# A helical minibinder against a DUF6984 protein

We start with an 84-residue minibinder that lays its second and third helices across the strands and loops of our target, a DUF6984 domain-containing protein from Burkholderiales.

Here is the target: MRVRSLKDNERALLTALIAGRPRAEELLGSLANVRVEEMNDGGMGGLRFCTSDARPRRLGVQLVEKEFIDSDGVPIMVAVNLDEYGELYELDIWKVDFSSLKRFPSA

And here is the starting design: DRLRKEAIKLLDSLYDRFERRIEAEIERRPDLRDELEELYRRARRIFSYVRAYLESTDDEAYYGEIVRRAAKKVEFLFEEVIRQ

Folding the sequences together gives this model.
Amino acid sequence: MRVRSLKDNERALLTALIAGRPRAEELLGSLANVRVEEMNDGGMGGLRFCTSDARPRRLGVQLVEKEFIDSDGVPIMVAVNLDEYGELYELDIWKVDFSSLKRFPSA
Amino acid sequence: DRLRKEAIKLLDSLYDRFERRIEAEIERRPDLRDELEELYRRARRIFSYVRAYLESTDDEAYYGEIVRRAAKKVEFLFEEVIRQ
Repeated sequence: MRVRSLKDNERALLTALIAGRPRAEELLGSLANVRVEEMNDGGMGGLRFCTSDARPRRLGVQLVEKEFIDSDGVPIMVAVNLDEYGELYELDIWKVDFSSLKRFPSA
Repeated sequence: DRLRKEAIKLLDSLYDRFERRIEAEIERRPDLRDELEELYRRARRIFSYVRAYLESTDDEAYYGEIVRRAAKKVEFLFEEVIRQ
């Protein structure tokens, strides 16, 4: 089944990225029971946040973006994106050479 | 080297085309202006990071694939914003 709870390392990364941002308190509170789907992104670790209502949503504004370095030295870009309603939409993770992650980014 | 320069030229050309698509879409969908302007900033950063990586790496066998995937990522984000 693709829908699941956050893993500990995912929760830690999201908490660090969201802290101090607009509406951080509300967004961090929503992490308590959030369900996610792993994105079909070639092993880069991206997540799509699920809502309990099956309402279609589209990508809205980006809350935050941060650069990390993978164990192979290739930069990883990590972003938390919101939907058009301002709710968590996705954790976007991509390497600049578009290869698979070697290690999940940690704050 | 020649392969790096060709890849960067292609990347820049794809960025210019995408920029024009964003401007046109803002005119067509003024209700999405904020989201499209944010997409423009995100696409600019994506192309900037890829460009910097192409300039600094010796990974020349993959330059063309990297450019293609960068463009594809930006197009995916565009489609996510304008979802019909």

The binder's second helix runs from the target's loop at Val61 and Gln62, past Met77 and Trp94, to Val96 and Asp97. The third helix comes back over the target's Phe98 and Asp92 and ends beside Leu59.

Every structure and binding effect we discuss, however plausible, is computed rather than measured. Each step makes substitutions in the template, meaning the best binder so far, and is compared with it.

## The middle of the second helix

Our first step is Ile46 to Val, at a position that rests on the target's Trp94. The Val46 variant is predicted to bind the target worse. Valine still touches the ring, but with one carbon fewer it probably covers it less well. We keep isoleucine.

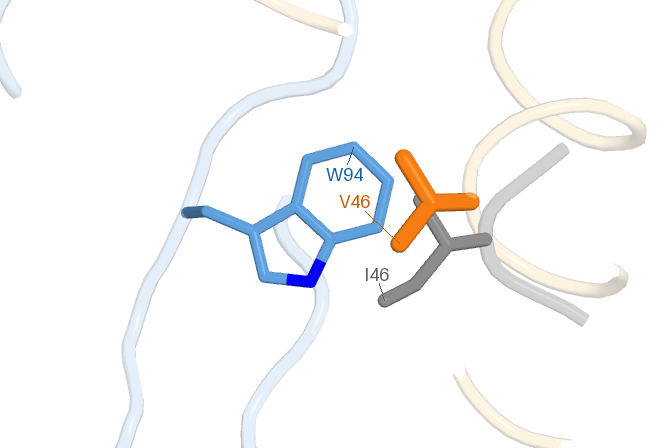
Ile46 to Val beside the target's Trp94, with the old side chain in gray, the new one in orange and the target's residues in blue. The close-ups each come from a single predicted structure, whose polar contacts are dashed; the text follows the consensus of the predictions, so the two can differ.

Next we pair Tyr49 to Arg with Glu80 to Ala. Tyr49 lies against the target's Met77. Glu80, at the end of the third helix, forms a salt bridge with the target's Arg48, hydrogen-bonds to Tyr89, and meets Leu59 through packing and a backbone hydrogen bond. In the modelled complex, the pair enhances affinity, and this becomes our template.

Arg49 keeps Met77, adds Pro75 and forms a salt bridge with Glu67. Arginine plausibly suits this spot because its stem can lie on nonpolar side chains while its tip reaches an acid. Ala80 gives up the target's Arg48 and Tyr89 but retains both links to Leu59. Since the substitutions arrive together, we cannot divide the credit.

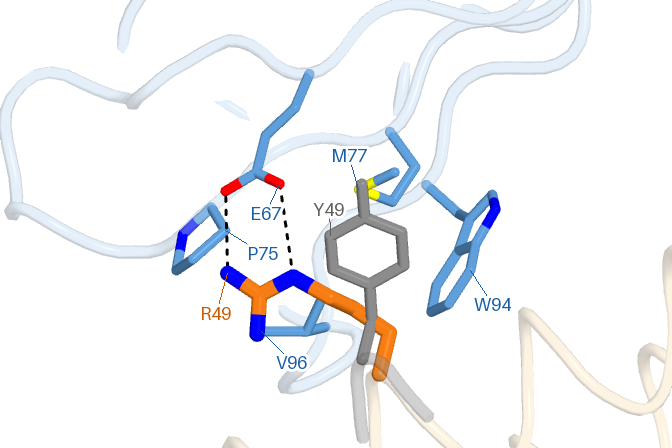
Tyr49 to Arg, with the target's Glu67, Pro75, Met77, Trp94 and Val96.

Now consider Arg42 to Gln. The arginine leans on the target's Leu59 and Gln62 and hydrogen-bonds to the backbone of Gly60. With glutamine in place, predicted binding is maintained. Only the Gln62 contact survives, and the binder's Ala80 also stops packing against Leu59, so these lost contacts appear dispensable here. The template stays.

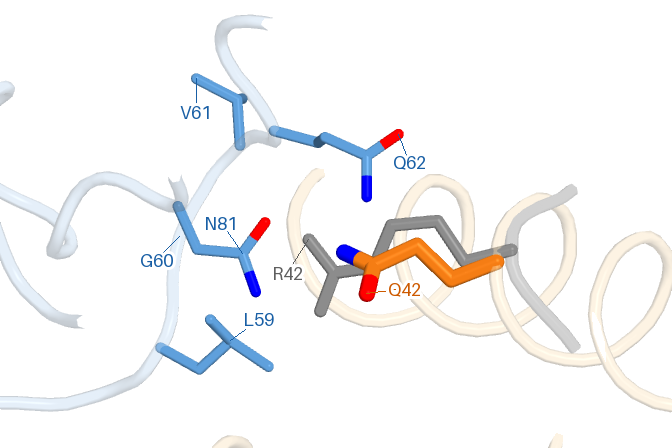
Arg42 to Gln, with the target's Leu59, Gly60, Val61, Gln62 and Asn81.

One turn along, Arg45 to Leu replaces a salt-bridge partner of the target's Glu65. The computed verdict is neutral for binding. Leucine only grazes Glu65 and Met77, but the binder's Arg41 takes over the salt bridge and hydrogen-bonds to Gln62. That neighbour may be making up the loss. We stay with Arg45.

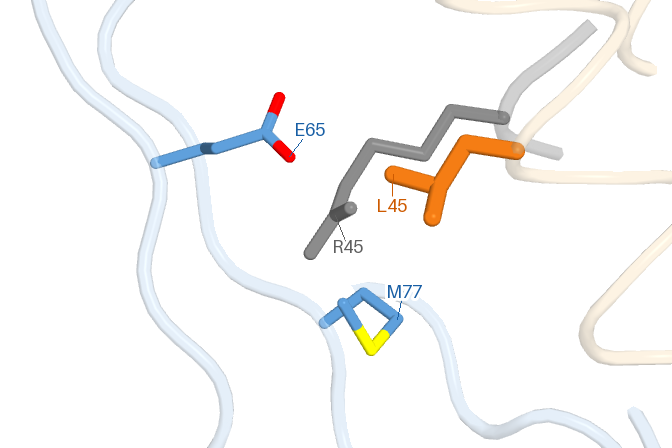
Arg45 to Leu, with the target's Glu65 and Met77.

We then combine Arg49 to Asn with Val50 to Met. Arg49 meets the target's Glu67, Pro75 and Met77, while Val50 sits against Trp94 and Phe98. For this pair, predicted binding is far lower, and no reliable placement of the binder emerges. Asparagine is short and uncharged, and methionine may crowd the aromatic rings. Either could be responsible, and neither is kept.

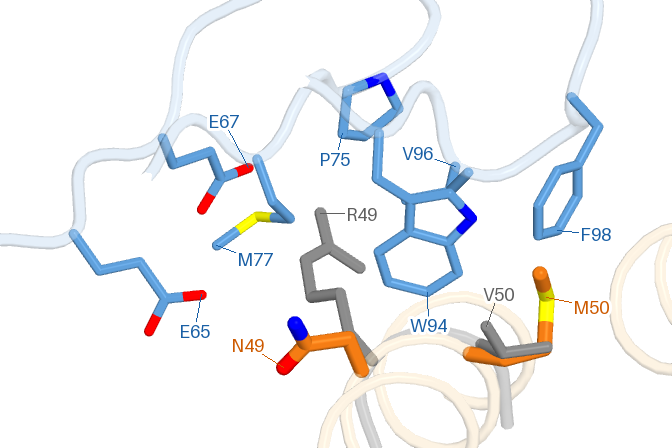
Arg49 to Asn and Val50 to Met, with the target's Glu65, Glu67, Pro75, Met77, Trp94, Val96 and Phe98.

## The ends of the third helix and the Trp94 patch

Glu60 to Pro falls at the start of the third helix, where the glutamate has no lasting contact with the target. The Pro60 variant is predicted to bind about as well. Proline makes no lasting contact either, and it is probably tolerated because a helix's first turn does not need the backbone amide hydrogen that proline lacks. The template is unchanged.

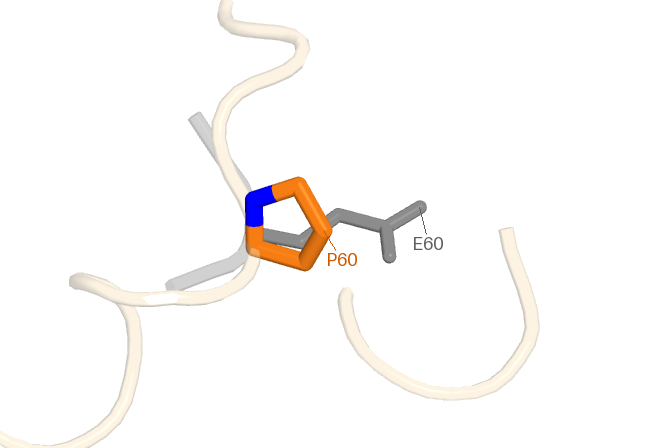
Glu60 to Pro, with no target residue near enough to be drawn.

The next step joins Ile46 to Ser, over the target's Trp94, with Val81 to Trp, against the target's Leu59. In the modelled complex, this combination sharply reduces affinity. There is no trustworthy pose to inspect. We can only infer that a small polar serine covers the ring poorly, that tryptophan is too bulky for the loop, or both. We set it aside.

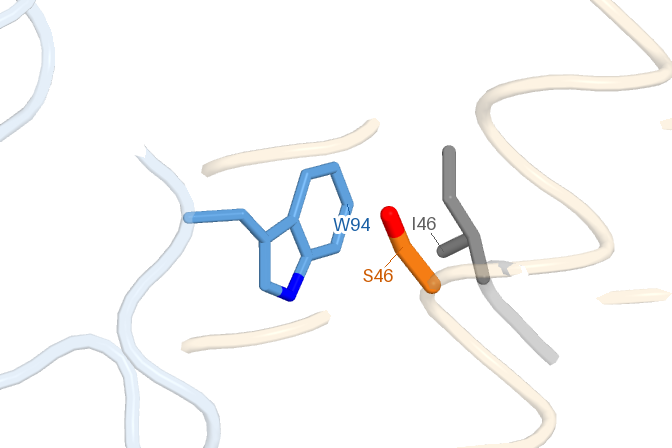
Ile46 to Ser, beside the target's Trp94.

At the same positions, facing the same Trp94 and Leu59, we try Ile46 to Arg with Val81 to Trp. With these applied, predicted binding is greatly reduced. Arg46 keeps Trp94 and forms a salt bridge with Asp92, and Trp81 still touches Leu59. Along the third helix, however, Ile66 loses the target's Phe98, Leu77 loses Leu59, and Ala80 loses its backbone hydrogen bond.

Perhaps the tryptophan pries that helix away. It is common to both steps, but we never see it alone, so position 46 may share the blame. The template stands.

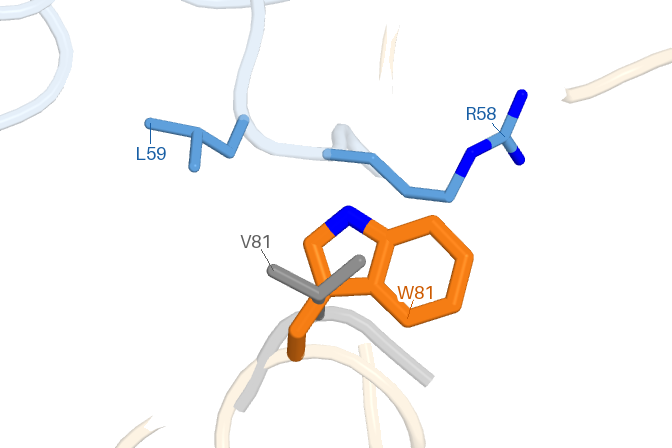
Val81 to Trp, with the target's Arg58 and Leu59 and the old binder laid onto the new pose.

## The loops around Gln62 and Phe98

Glu38 to Asp shortens an acid near the start of the second helix, one that hydrogen-bonds to the backbone of the target's Gln62. The prediction is that this stabilizes binding, and the variant becomes the template, alongside the inherited Arg49 and Ala80.

Asp38 keeps the hydrogen bond and nestles against Val61. Nearby, the binder's Glu35 now touches Gly60 and its Arg42 hydrogen-bonds to Asn81. At the far end of the binder, Arg83 is no longer close to the like charge of the target's Arg48. The shorter acid probably lets the helix settle closer to the loop.

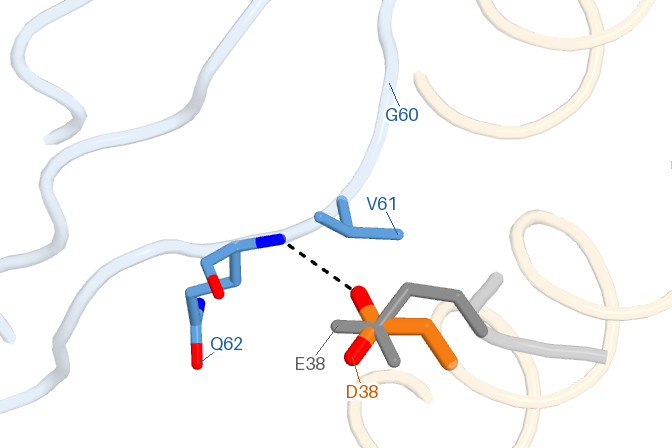
Glu38 to Asp, with the target's Gly60, Val61 and Gln62.

Across the interface, Ile66 to His alters a third-helix residue that lies against the target's Asp97 and Phe98. For His66, predicted binding is lower. Histidine keeps Asp97 but loses Phe98, although the binder's Val50 picks up that ring. A branched, nonpolar side chain seems the better partner for the phenylalanine, so Ile66 stays.

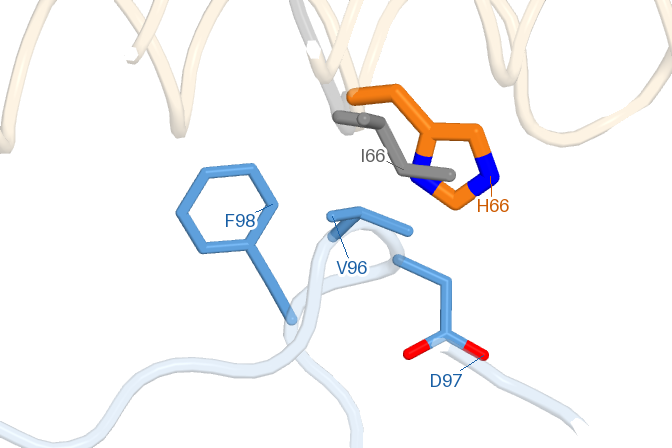
Ile66 to His, with the target's Val96, Asp97 and Phe98.

Now we take Val50 to Ala together with Ala80 to Leu. Val50 touches the target's Trp94, and Ala80 lies against Leu59, backbone bonded to backbone. This variant is predicted to bind far worse, with no dependable pose. Shrinking one side chain could leave a gap over the tryptophan, while enlarging the other could crowd the loop. We cannot separate these effects, and we keep neither substitution.

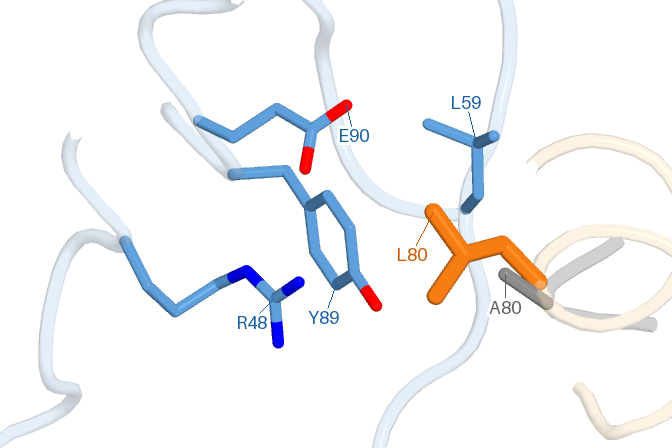
Ala80 to Leu, with the target's Arg48, Leu59, Tyr89 and Glu90 and the variant laid onto the earlier design's pose.

## Along the rim of the second helix

Ser56 to Arg sits at the end of the second helix, where serine makes no consistent contact with the target. In the modelled complex, the substitution is affinity-neutral. Arginine finds no steady partner either, which likely explains why the added charge matters so little. We retain serine.

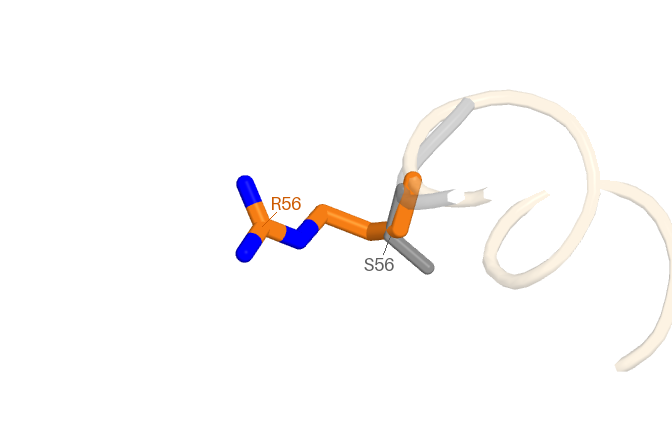
Ser56 to Arg, with no target residue close enough to appear.

Next come Asp34 to Glu and Arg45 to Asn. Asp34 just brushes the target's Val61, while Arg45 hydrogen-bonds to Gln62 and forms its salt bridge with Glu65. With both applied, binding is expected to hold. The longer Glu34 rests on Val61, and Asn45 keeps a hydrogen bond to Glu65. The effects might offset each other, but together with the leucine result, this suggests that position 45 need not be charged. The template stays.

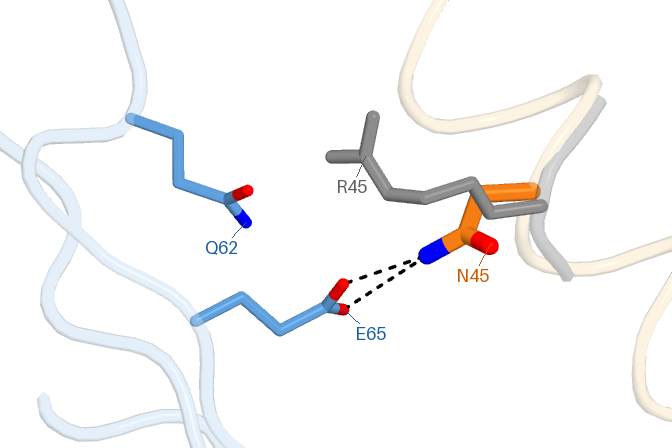
Arg45 to Asn, with the target's Gln62 and Glu65.

We follow with Arg42 to Phe and Arg49 to Tyr. In this template, Arg42 touches the target's Gln62 and hydrogen-bonds to Asn81, while Arg49 pairs with Glu67 and lies along Met77 and Trp94. The computed verdict is strongly destabilizing for binding, and the binder has no credible pose.

The Glu67 salt bridge is no longer possible, but the starting design had a well-defined pose with Tyr49. A rigid phenylalanine among polar partners may therefore contribute, at a position where glutamine was tolerated. Both arginines remain.

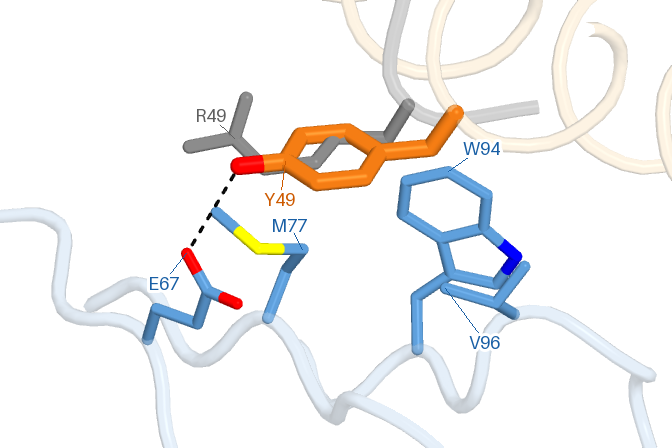
Arg49 to Tyr, with the target's Glu67, Met77, Trp94 and Val96.

Now look at Asp38 to Asn with Tyr53 to Phe. Asp38 holds the target's Val61 and the Gln62 backbone, and Tyr53 lies against Val96 and Asp97. For this pair, predicted binding is much lower.

Both new residues keep their predecessors' contacts. Elsewhere, the binder's Arg42 loses Asn81 and its Arg83 again approaches the target's Arg48, but that hardly explains so large a drop. The missing charge or the missing hydroxyl could matter, and we carry neither substitution forward.

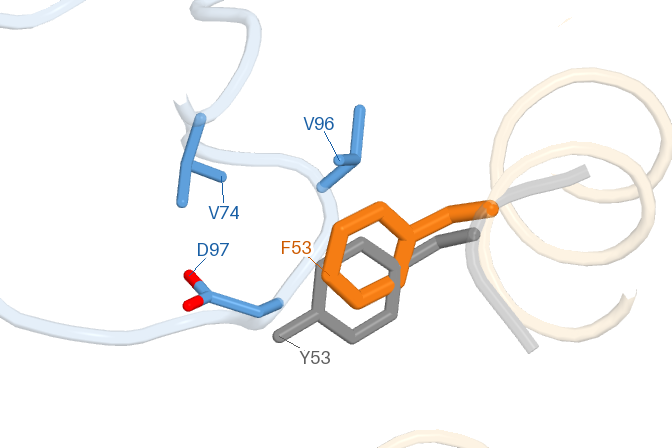
Tyr53 to Phe, with the target's Val74, Val96 and Asp97.

Asp38 to Val, on its own, puts a nonpolar side chain at that same contact with the target's Val61 and Gln62. The Val38 variant is predicted to bind far worse. The binder shifts, and valine ends up against Leu59. The binder's Glu35 and Arg42 leave their partners and form salt bridges with the target's Arg58 and Glu90, respectively.

Valine's side chain cannot accept a hydrogen bond, which probably frees this end of the helix. Yet asparagine kept that bond in a variant that also fared poorly, so the bond alone may not suffice. We keep aspartate.

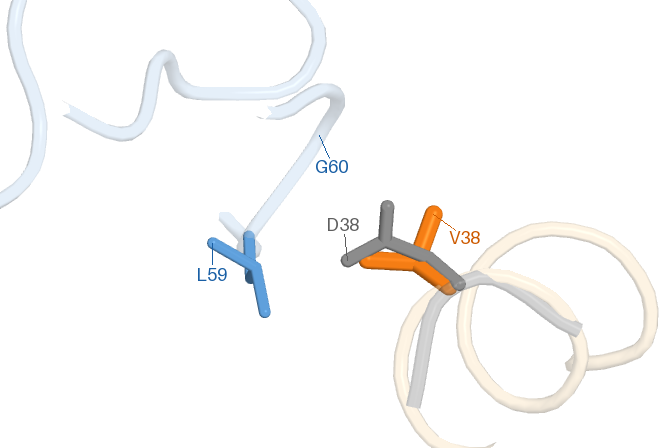
Asp38 to Val, with the target's Leu59 and Gly60 and the old binder laid onto the new pose.

## The third helix against Leu59 and Asp92

Ala80 to Tyr enlarges the residue that packs against the target's Leu59 and bonds to its backbone. In the modelled complex, this reduces affinity. Tyrosine keeps both interactions and gains no partner, while the binder's Arg45 loses its hydrogen bond to Gln62. The contacts offer little explanation, though a preference for small size would also fit the glutamate and leucine variants. Ala80 stays.

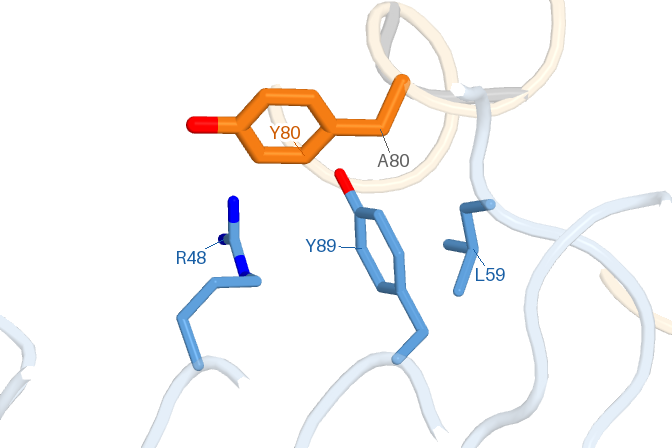
Ala80 to Tyr, with the target's Arg48, Leu59 and Tyr89.

Lys73 to His changes a residue that lies along the target's Trp94 and forms a salt bridge with Asp92. With histidine there, predicted binding is reduced. His73 touches Trp94 and Phe98 but offers Asp92 only a hydrogen bond, and some second-helix contacts rearrange. A mostly neutral ring is probably a poor replacement for lysine's reach and charge, so we keep Lys73.

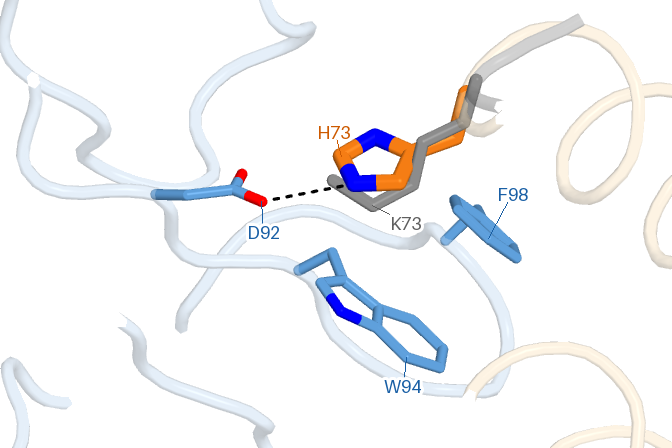
Lys73 to His, with the target's Asp92, Trp94 and Phe98.

## What the target wants

The best design carries Glu38 to Asp, Tyr49 to Arg and Glu80 to Ala. It is predicted to bind far better than the starting design, and its interface is modelled with confidence.

Its sequence is: DRLRKEAIKLLDSLYDRFERRIEAEIERRPDLRDELEDLYRRARRIFSRVRAYLESTDDEAYYGEIVRRAAKKVEFLFEAVIRQ

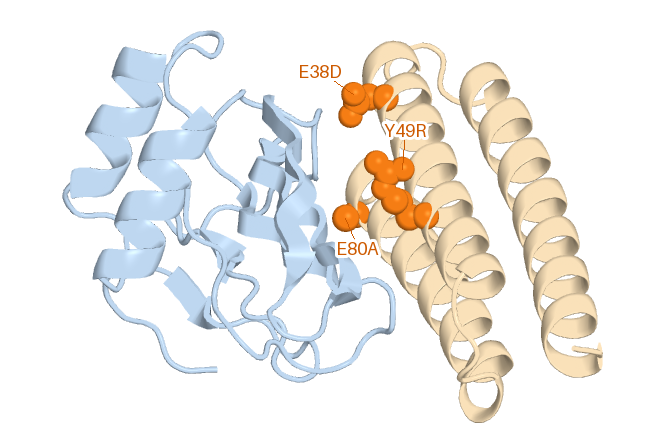
The whole final complex, with the target in pale blue, the binder in pale orange and the side chains that differ from the start as orange spheres.

The predictions favor a nonpolar centre, with the binder's Ile46 and Val50 on the target's Trp94 and its Ile66 on Phe98. Around that centre they favor long, positive side chains, with Lys73 reaching the target's Asp92 and Arg49 reaching Glu67, although Arg49 was only changed alongside other residues.

At the target's loop from Leu59 to Gln62, they favor a close fit, with a short acid at binder position 38 and alanine at 80. The binder's Leu77 and Val81 also rest on Leu59, and its Tyr53 covers Val96 and Asp97, but their individual contributions are untested. Binder positions 45, 56 and 60 look permissive, and 42 accepts glutamine.

They argue against shrinking Ile46, putting histidine at 66 or 73, making 38 nonpolar, or adding bulk at 80 and possibly 81. Above all, they favor preserving the fit of both helices, since new salt bridges did not rescue the variants in which that fit was disturbed.